The target is an Asp/Glu racemase from Pseudomonadota, perhaps one domain of it: MKKIGIVGGVSWISTVEYYKTICQLSHEHQHERAPEGPPAVPEIIIESLNINKSFNLRGQPGDDASWRQYEAYFRGALKRLEASGVDFAIIASNTPHNRYDSITEGIGVPVLNIFEEVAKECARNSVRNTLILGTAPTMSSPVFPVVLEKHGIFGTVPQADHDQAMIISLIDKLQAGENHAAAELIQGLAMTYLSMNSDERQSVCLSCTELPLAFPEFVDAPTFEMNGVLYLNTTIVHAKAAFDYAVSTNVA
The starting binder is a 67-residue miniprotein: MTDDDDDDDGDLTEAQRKDLERKVTARANMLQMGDLTEEQREFIEDLLRRAQRRLERDEERRRRRRR

Predicted structure:
């Protein structure tokens, strides 16, 4: 198996989810091939960054120079992981991927891009349209929608400010363990913003670790379907893609 | 993959026209938000122009039929 580098700590909860998912998939993979053998897991190096520092280094939309220190913070972690001998890396958070090209500049190992992996998952499920729900930085950047469009998938965010504020508030409530009416709220936004005609499959990207908690019976699933809409847990999709790459024979 | 430049002689349905107008608005907003590389910007600009031309052709076709 390839050696995995993880840029984590942004958040620690997300990092635990990535680590857990990769290890669980490794146990399942081993059981299918050699059920009598000991569980095998990939070698993993986690660099756990300081979330407060990453937050304070964030720039302003449309001002590339304001992001320079933020990008350098993540790039430094990738360089240290590369120097440690990882075969590839992931960043265990959505938000840094808005600056993926700058963050990965000069990095000599593959860095799996969550937006690309989600777009591939959408394509594998014949999805043509997706609603992106996430944190304010996720919903305020065009980068995820643009990556989706290169895969033939139309991706949008809620257009009304009050709908965005509603999702941001819901993320805070879910983080605090409050789940009341969360699934209904998300499904209502799906009905509002997706084209529910029968010609194209519709989806929702749950683009942070909190939003899947609205659907507690599906929190460990990379995808699930509800009322004709496919939901993608972007964290689990990305972690699964990392595991699949780690066990593959593909070279960088 | 279906794109906006594959014309037939049929009119857009109201649902198809609304969907295309939604895509024009979303793509225009993407171009105003920042964070895009030059390649990504050029890609979205091309999609936007194709969608705008499709809407313009449909409107002109409807005007001709009303005569």
């Amino acid at each position: 198996m390839k050696k995995i580098g993880i840029v984590g700590g942004v958040s620690w909860i997300s990092t635990v989810e990535y680590y857990k998912t990769i290890c669980q998939l490794s146990h399942e993979h081993q059981h299918e091939r050699a059920p009598e053998g000991p569980p095998a897991v990939p070698e993993i190096i986690i660099e756990s960054l300081n979330i407060n520092k990453s937050f304070n280094l964030r720039g302003q939309p449309g001002d590339d120079a304001s992001w320079r220190q933020y990008e350098a913070y993540f790039r430094g972690a990738l360089k240290r992981l590369e120097a440690s001998g990882v075969d590839f890396a992931i960043i265990a958070s959505n938000t840094p991927h808005n600056r993926y090209d700058s963050i990965t500049e000069g990095i000599g190992v593959p860095v799996l891009n969550i937006f690309e992996e989600v777009a591939k998952e959408c394509a594998r499920n014949s999805v043509r349209n997706t609603l992106i729900l996430g944190t304010a930085p996720t919903m305020s950047s065009p980068v995820f929608p643009v990556v989706l469009e290169k895969h033939g998938i139309f991706g949008t965010v809620p257009q009304a400010d009050h709908d965005q504020a509603m999702i941001i508030s819901l993320i805070d409530k879910l983080q605090a363990g409050e789940n009341h009416a969360a699934a209904e709220l998300i499904q209502g936004l799906a009905m509002t913003y997706l084209s529910m005609n029968s010609d194209e499959r519709q989806s929702v990207c749950l683009s942070c670790t909190e939003l899947p908690l609205a659907f507690p019976e599906f929190v460990d699933a990379p995808t699930f379907e509800m009322n004709g809409v496919l939901y993608l847990n972007t964290t689990i999709v990305h972690a699964k893609a990392a595991f699949d790459y780690a066990v593959s024979t593909n070279v960088a | 993959m279906t794109d906006d430049d594959d014309d037939d002689d049929g009119d857009l349905t109201e649902a198809q026209r609304k969907d295309l107008e939604r895509k024009v608005t979303a793509r225009a907003n993407m171009l105003q938000m920042g964070d895009l590389t030059e390649e990504q910007r050029e890609f979205i600009e091309d999609l936007l122009r194709r969608a705008q031309r499709r809407l313009e052709r449909d409107e002109e076709r409807r005007r001709r039929r009303r005569r």

Enzymes of this family interconvert mirror-image forms of acidic amino acids. Everything here about structure or binding is computed; nothing has been measured.

Let's look at the site first. On the target, a helix offers S140, P142, P145, V146, E149 and K150. Beside it lie strand residue F154 and a stretch around Y193, S195 and E200. The binder answers with two helices and a loop between them. In helix 1, R22, K23 and A26 pack on F154, R27 forms a salt bridge with E149, and M30 and M33 cover the prolines. The loop brings D35 and L36, and helix 2 lays Q40, F43, I44 and L47 along V146, E149 and K150.

We change a few binder residues at a time, always on the working design. Try calling each result before I give it.

## Mutant 1: T2S/D19L/R22K/A26V

T2, in the leading loop, has no steady contact. In helix 1, D19 hydrogen-bonds to S195 but sits near acidic E200; R22 packs on F154 and hydrogen-bonds to S195 and the backbone of Y193; A26 packs on F154.

Effect on affinity, T2S/D19L/R22K/A26V: predicted beneficial. This becomes the working design. L19 now packs on F154, K22 keeps F154 and the Y193 backbone but loses S195, and V26 adds T156. S2 only grazes R128. Removing an acid from beside E200 probably helps, though the four replacements arrive together.

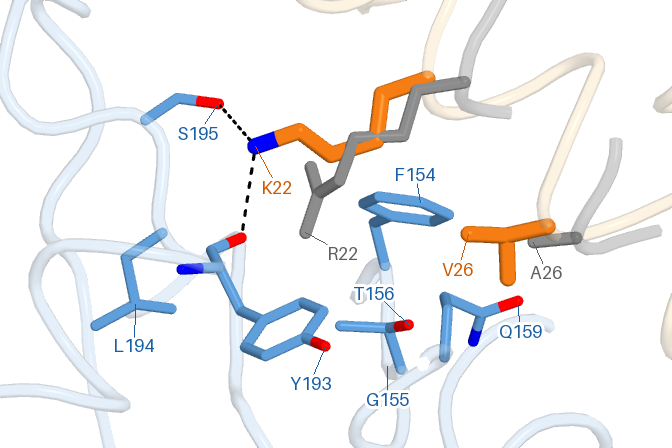
R22K and A26V near F154, T156, Y193 and S195, with the old side chains gray, the new ones orange and the target's residues blue. The close-ups each come from a single predicted structure, whose polar contacts are dashed; the text counts only contacts that most of the models share.

## Mutant 2: L19I/M33E

Both sit in helix 1. L19 packs on F154; M33 packs on S140, S141 and P142.

On the matter of L19I/M33E, binding is predicted to suffer badly, so the working design stays. I19 packs on S195 instead of F154, E33 finds no steady contact, and neighboring M30 lets go of P145 and V146. A likely factor is the charge E33 brings to a spot where a nonpolar side chain had packed.

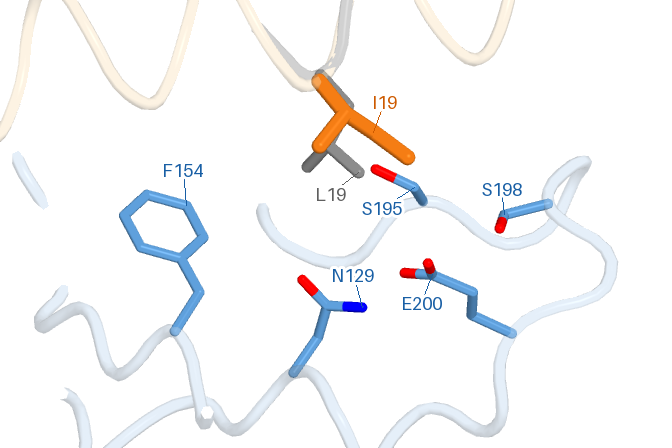
L19I near N129, F154, S195, S198 and E200.

## Mutant 3: S2N/R27A/M33Y/L36A

S2 grazes R128, R27 holds its salt bridge with E149, M33 covers S140, S141 and P142, and L36, in the loop, packs on P142.

Judged against the working design, this mutant's modelled hold on the target is far looser, and it is dropped. The model gives no placement we can trust, so there are no new contacts to read. Alanine at 27 cannot form a salt bridge, which may contribute.

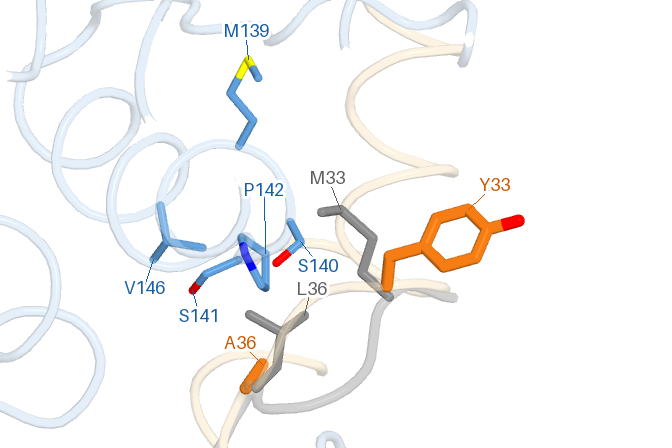
M33Y and L36A near S140, S141, P142 and V146, with the mutant laid onto the earlier design's pose.

## Mutant 4: L19Y/V26L

Back in helix 1, L19 packs on F154, and V26 on F154 and T156.

Under L19Y/V26L, binding to the target is predicted to be far worse, and the working design stands. Yet the contacts look respectable: Y19 packs on N129 and F154 and hydrogen-bonds to N129, while L26 keeps both old partners and adds Q159. M30 does lose V146, and D35 swaps the G62 backbone for S141. None of this explains so large a drop.

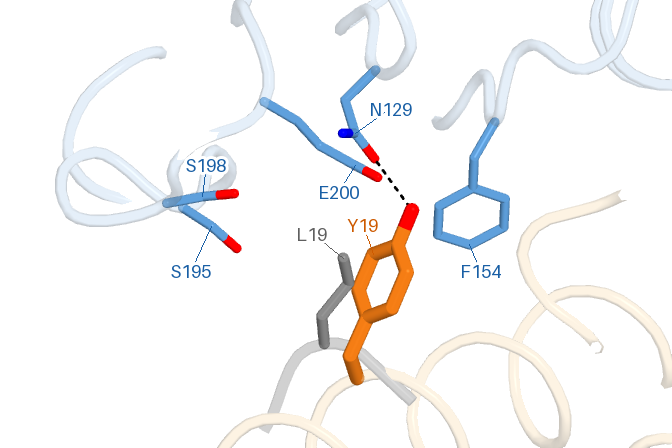
L19Y near N129, F154, S195, S198 and E200.

## Mutant 5: M33L/I44Y

M33 packs on S140, S141 and P142 from helix 1; I44 packs on V146 from helix 2.

As for standing, M33L/I44Y is predicted to fall far short of the working design, which we keep. Again the modelled complex is too uncertain to show where L33 or Y44 goes. Tyrosine is bulkier and more polar than isoleucine, which may suit V146 less well, but M33L could equally be at fault.

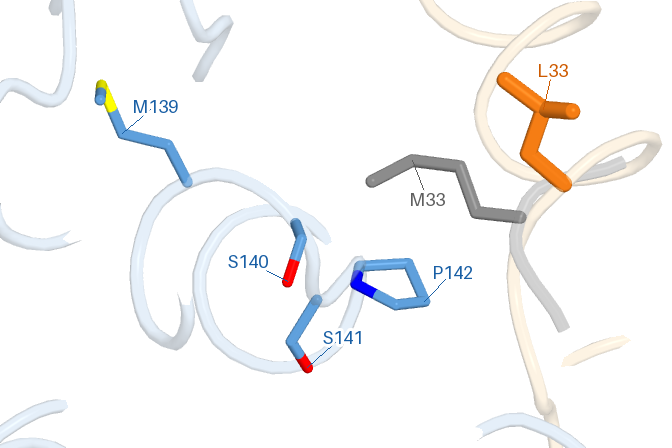
M33L near M139, S140, S141 and P142, with the mutant laid onto the earlier design's pose.

## Mutant 6: K23Y/D35N/L36F/L47I

K23 packs on F154. D35 hydrogen-bonds to the backbone of G62 but lies near acidic D64. L36 packs on P142, and L47, in helix 2, on E149.

Effect on affinity, K23Y/D35N/L36F/L47I: predicted strongly detrimental; nothing carries forward. The binder docks differently. Y23 meets H162, D163 and T192, F36 meets A181, E184 and L185, I47 packs on H162, and the backbone of N35 hydrogen-bonds to H180. With the whole pose moved, no single replacement can be blamed.

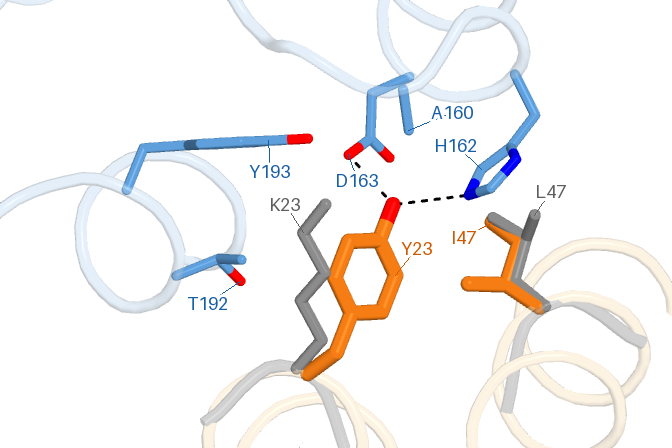
K23Y and L47I near H162, D163 and T192, with the old binder laid onto the new pose.

## Mutant 7: A15D/M30F

Near the start of helix 1, A15 packs on N197. Further along, M30 packs on P142, P145 and V146.

On the matter of A15D/M30F, binding is predicted to be essentially unaffected, and the working design stays as it was. D15 just brushes N197. F30 holds both prolines but gives up V146, which L36 picks up, while M33 loses S140 and S141. Phenylalanine is nonpolar like methionine, so it plausibly does much the same job against the prolines.

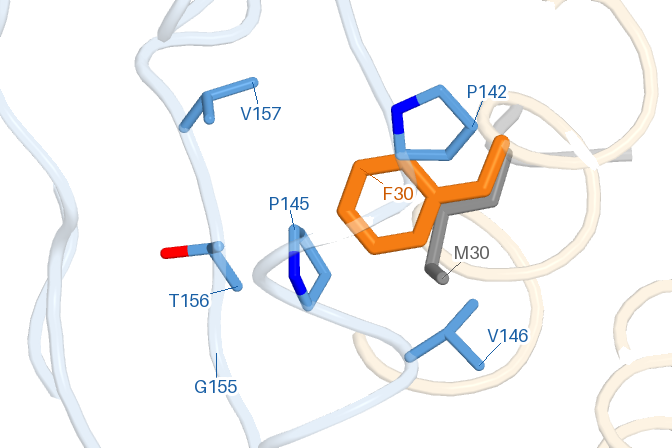
M30F near P142, P145 and V146.

## Mutant 8: L36D/L47D

Two leucines turn acidic here: L36, which packs on P142 from the loop, and L47, which packs on E149 from helix 2.

Judged against the working design, the mutant's predicted hold is far looser, so both leucines stay. No reliable pose emerges. The inference is simple: an acid is a poor replacement for a leucine packed on proline, and another beside E149 would set like charges together.

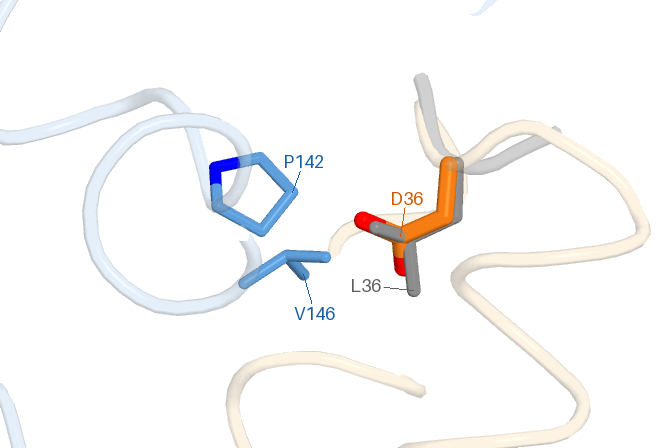
L36D near P142 and V146, with the mutant laid onto the earlier design's pose.

## Mutant 9: S2Q/Q40W/I44R/L47F

S2 grazes R128. The others line helix 2: Q40 and I44 pack on V146, L47 on E149.

Under S2Q/Q40W/I44R/L47F, binding is predicted to be far worse, and the working design holds its place. The model cannot settle the complex, so the new contacts remain unknown. R44 puts a charge where a nonpolar residue met V146, a plausible cost, but three other replacements share the blame.

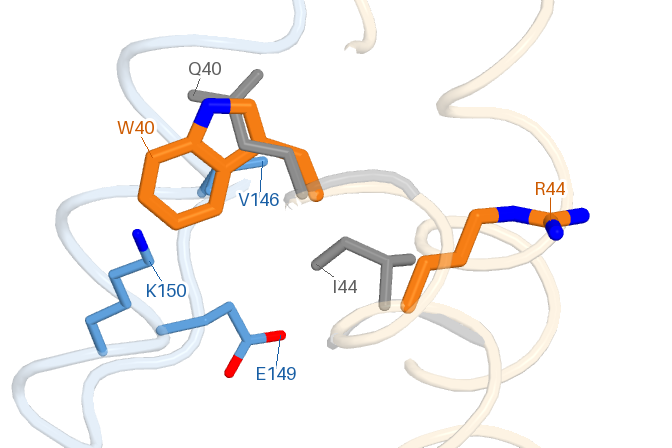
Q40W and I44R near V146, E149 and K150, with the mutant laid onto the earlier design's pose.

## Mutant 10: M1F/R27Q/L36I/F43R

M1 lightly touches R128, E149 and G152. R27 pairs with E149, L36 packs on P142, and F43, in helix 2, packs on E149 and K150.

In the standings, M1F/R27Q/L36I/F43R is predicted to trail the working design by a wide margin and is set aside. Its pose can't be relied on either. Q27 has no charge to offer E149, and R43 would bring a positive charge toward K150; either could hurt.

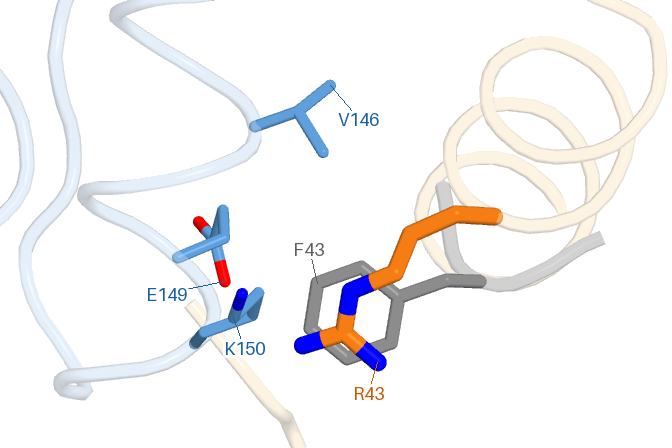
F43R near V146, E149 and K150.

## Mutant 11: D6P/G10R/K23R/D35E

D6 and G10, in the leading loop, touch nothing steadily. K23 packs on F154, and D35 hydrogen-bonds to the backbone of G62 near D64.

Effect on affinity, D6P/G10R/K23R/D35E: predicted detrimental, though less severely than in many earlier mutants. The working design stays. P6 and R10 still touch nothing. R23 keeps F154 and gains N129 and a salt bridge with E200, but approaches R128. E35 packs on P61 and P142 without the G62 bond, and L19 loses F154. Repulsion between R23 and R128 may offset part of the gain.

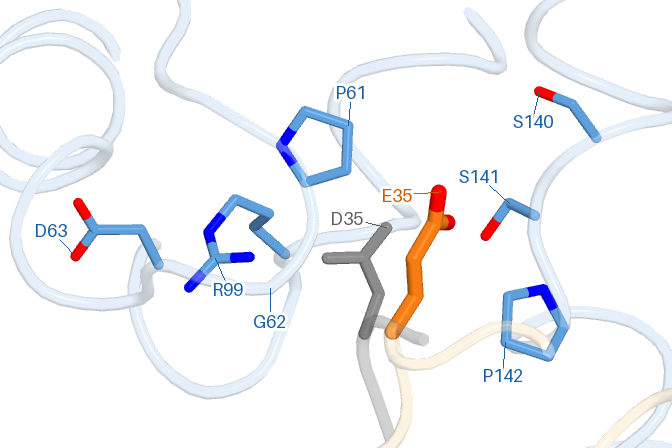
D35E near P61, G62, S140, S141 and P142.

## Mutant 12: A15G/Q16N

These neighbors sit early in helix 1. A15 packs on N197, while Q16 has no steady partner.

On the matter of A15G/Q16N, binding is predicted to improve, and both replacements enter the working design. G15 only skims N197 and S198. N16 packs on S198 and D199 and hydrogen-bonds to both the side chain and the backbone of D199. L19 also gains N129, S195 and S198, while M30 loses V146. A neutral, polar side chain plausibly suits D199, though the pair was never split.

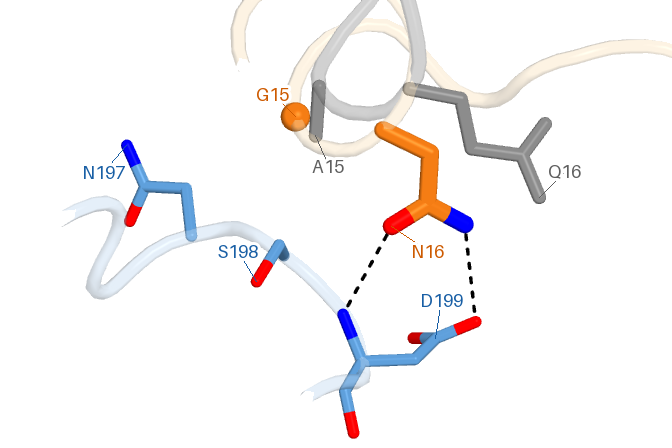
Q16N and A15G near N197, S198 and D199.

## Mutant 13: D3L/K18R/M33Q/D35L

D3, in the leading loop, and K18, in helix 1, have no steady contacts. M33 now merely grazes S140. D35 packs on P61 and P142 and hydrogen-bonds to the backbone of G62.

Judged against the working design, this mutant's predicted hold is firmer, and all four replacements are kept. L3 packs on E200, R18 and Q33 touch nothing steadily, and L35 holds both prolines without the G62 bond. D4 drifts near E149, and N29 loses Q159. Nonpolar L35 probably suits the prolines, but its share of the gain is unknown.

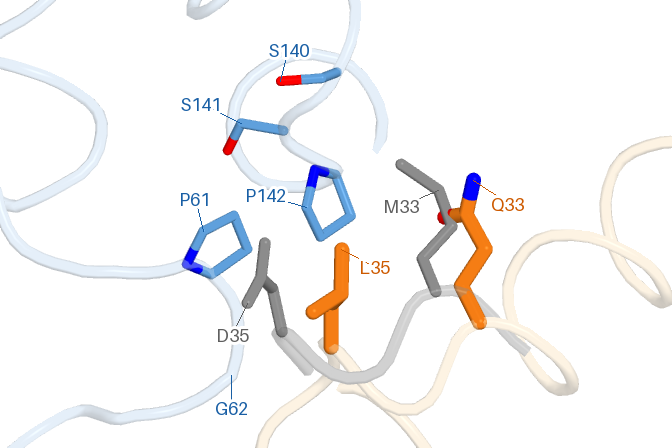
D35L and M33Q near P61, G62, S140, S141 and P142.

## Mutant 14: N16D/K22R/L35E/E59A

N16 hydrogen-bonds to D199. K22 packs on F154 and hydrogen-bonds to S195 and the Y193 backbone. L35 packs on P61 and P142. E59, far along helix 2, touches nothing.

Under N16D/K22R/L35E/E59A, binding is predicted to be far worse, and the working design is unchanged. D16 bonds to S198 and the D199 backbone, but now acid faces acid, a likely penalty. R22 keeps the Y193 backbone and loses F154 and S195; E35 keeps only P142. A59 remains idle.

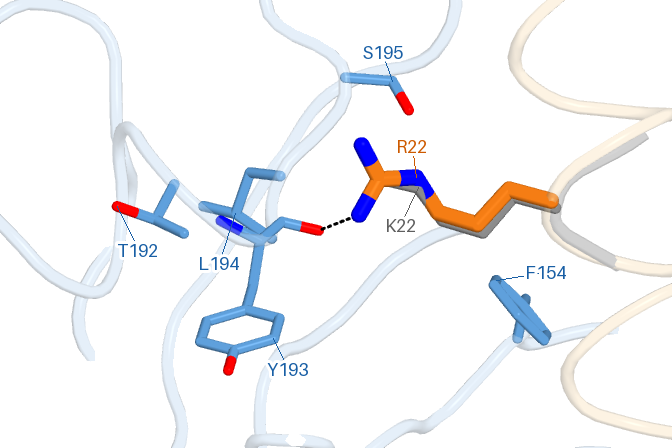
K22R near F154, Y193 and S195.

## Mutant 15: L19I/K23Q/L35Y/F43H

L19 now packs on N129, F154, S195, S198 and E200. K23 packs on F154, L35 on P61 and P142, and F43 on E149 and K150.

Set beside the working design, L19I/K23Q/L35Y/F43H is predicted to do far worse, so nothing changes. With no trustworthy pose, the contacts cannot tell us why. Four contact residues change at once, so the loss can't be assigned.

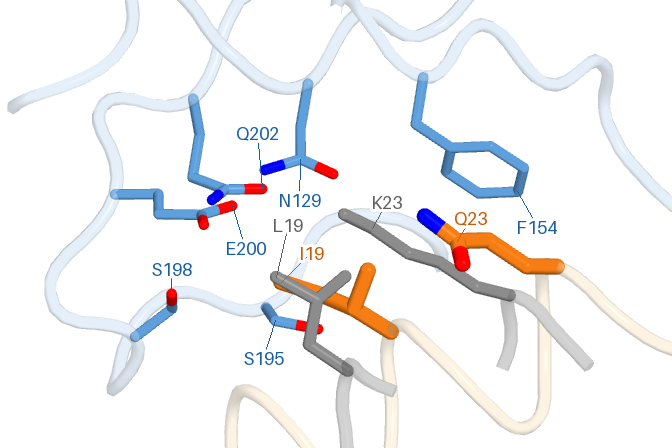
L19I and K23Q near N129, F154, S195, S198 and E200.

## Mutant 16: L19E/R27Y/M30Y/L36A

L19 has the same broad contacts, R27 pairs with E149, M30 packs on P142 and P145, and L36 on P142.

Effect on affinity, L19E/R27Y/M30Y/L36A: predicted strongly detrimental, and the replacements are discarded. E19 loses its packing and sits near E200, where like charges probably repel. Y27 hydrogen-bonds to E149 and packs on F154; Y30 keeps the prolines and bonds to the G155 backbone. A36 barely reaches D64, and L3 loses E200.

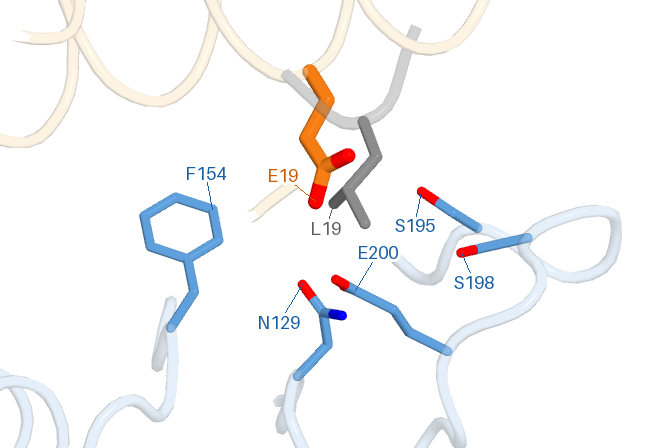
L19E near N129, F154, S195, S198 and E200.

## Where the working design ends up

The best design overall is the one set by D3L/K18R/M33Q/D35L, built on the two earlier gains. It is predicted to bind far better than the start: MSLDDDDDDGDLTEGNRRLLEKKVTVRANMLQQGLLTEEQREFIEDLLRRAQRRLERDEERRRRRRR

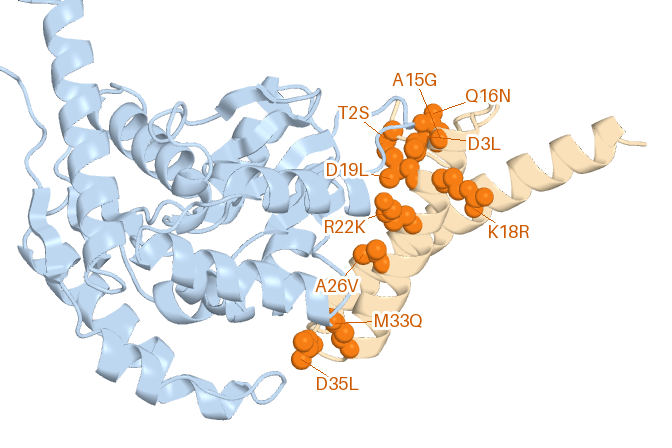
The whole final complex, target pale blue and binder pale orange, with the side chains that differ from the start as orange spheres.

## What this target wants from a binder

The predictions favor a nonpolar center with well-placed polar and charged partners. At 19, leucine is preferred; isoleucine, tyrosine and glutamate all appear in losing mutants, and an acid there sits near E200. V26 suits F154 and T156. Lysine at 22 and 23 fits the F154 side, and K22 also reaches Y193 and S195.

Keep R27, the positive partner for E149: alanine, glutamine and tyrosine all come with large predicted losses. Position 30 wants a nonpolar side chain against P142 and P145, with methionine and phenylalanine about equal. Leucine at 35 and 36 covers P61 and P142. In helix 2, keep Q40, F43, I44 and L47 along V146, E149 and K150. At 16, neutral asparagine serves D199.

Avoid acids facing D199 or E200, and be wary of charge against the prolines and V146. Position 33 is more forgiving than it first looks, since glutamine is accepted there without any steady contact. Most replacements were tested in company, so treat these as leanings, not proofs. And good-looking contacts are no guarantee, as L19Y/V26L shows.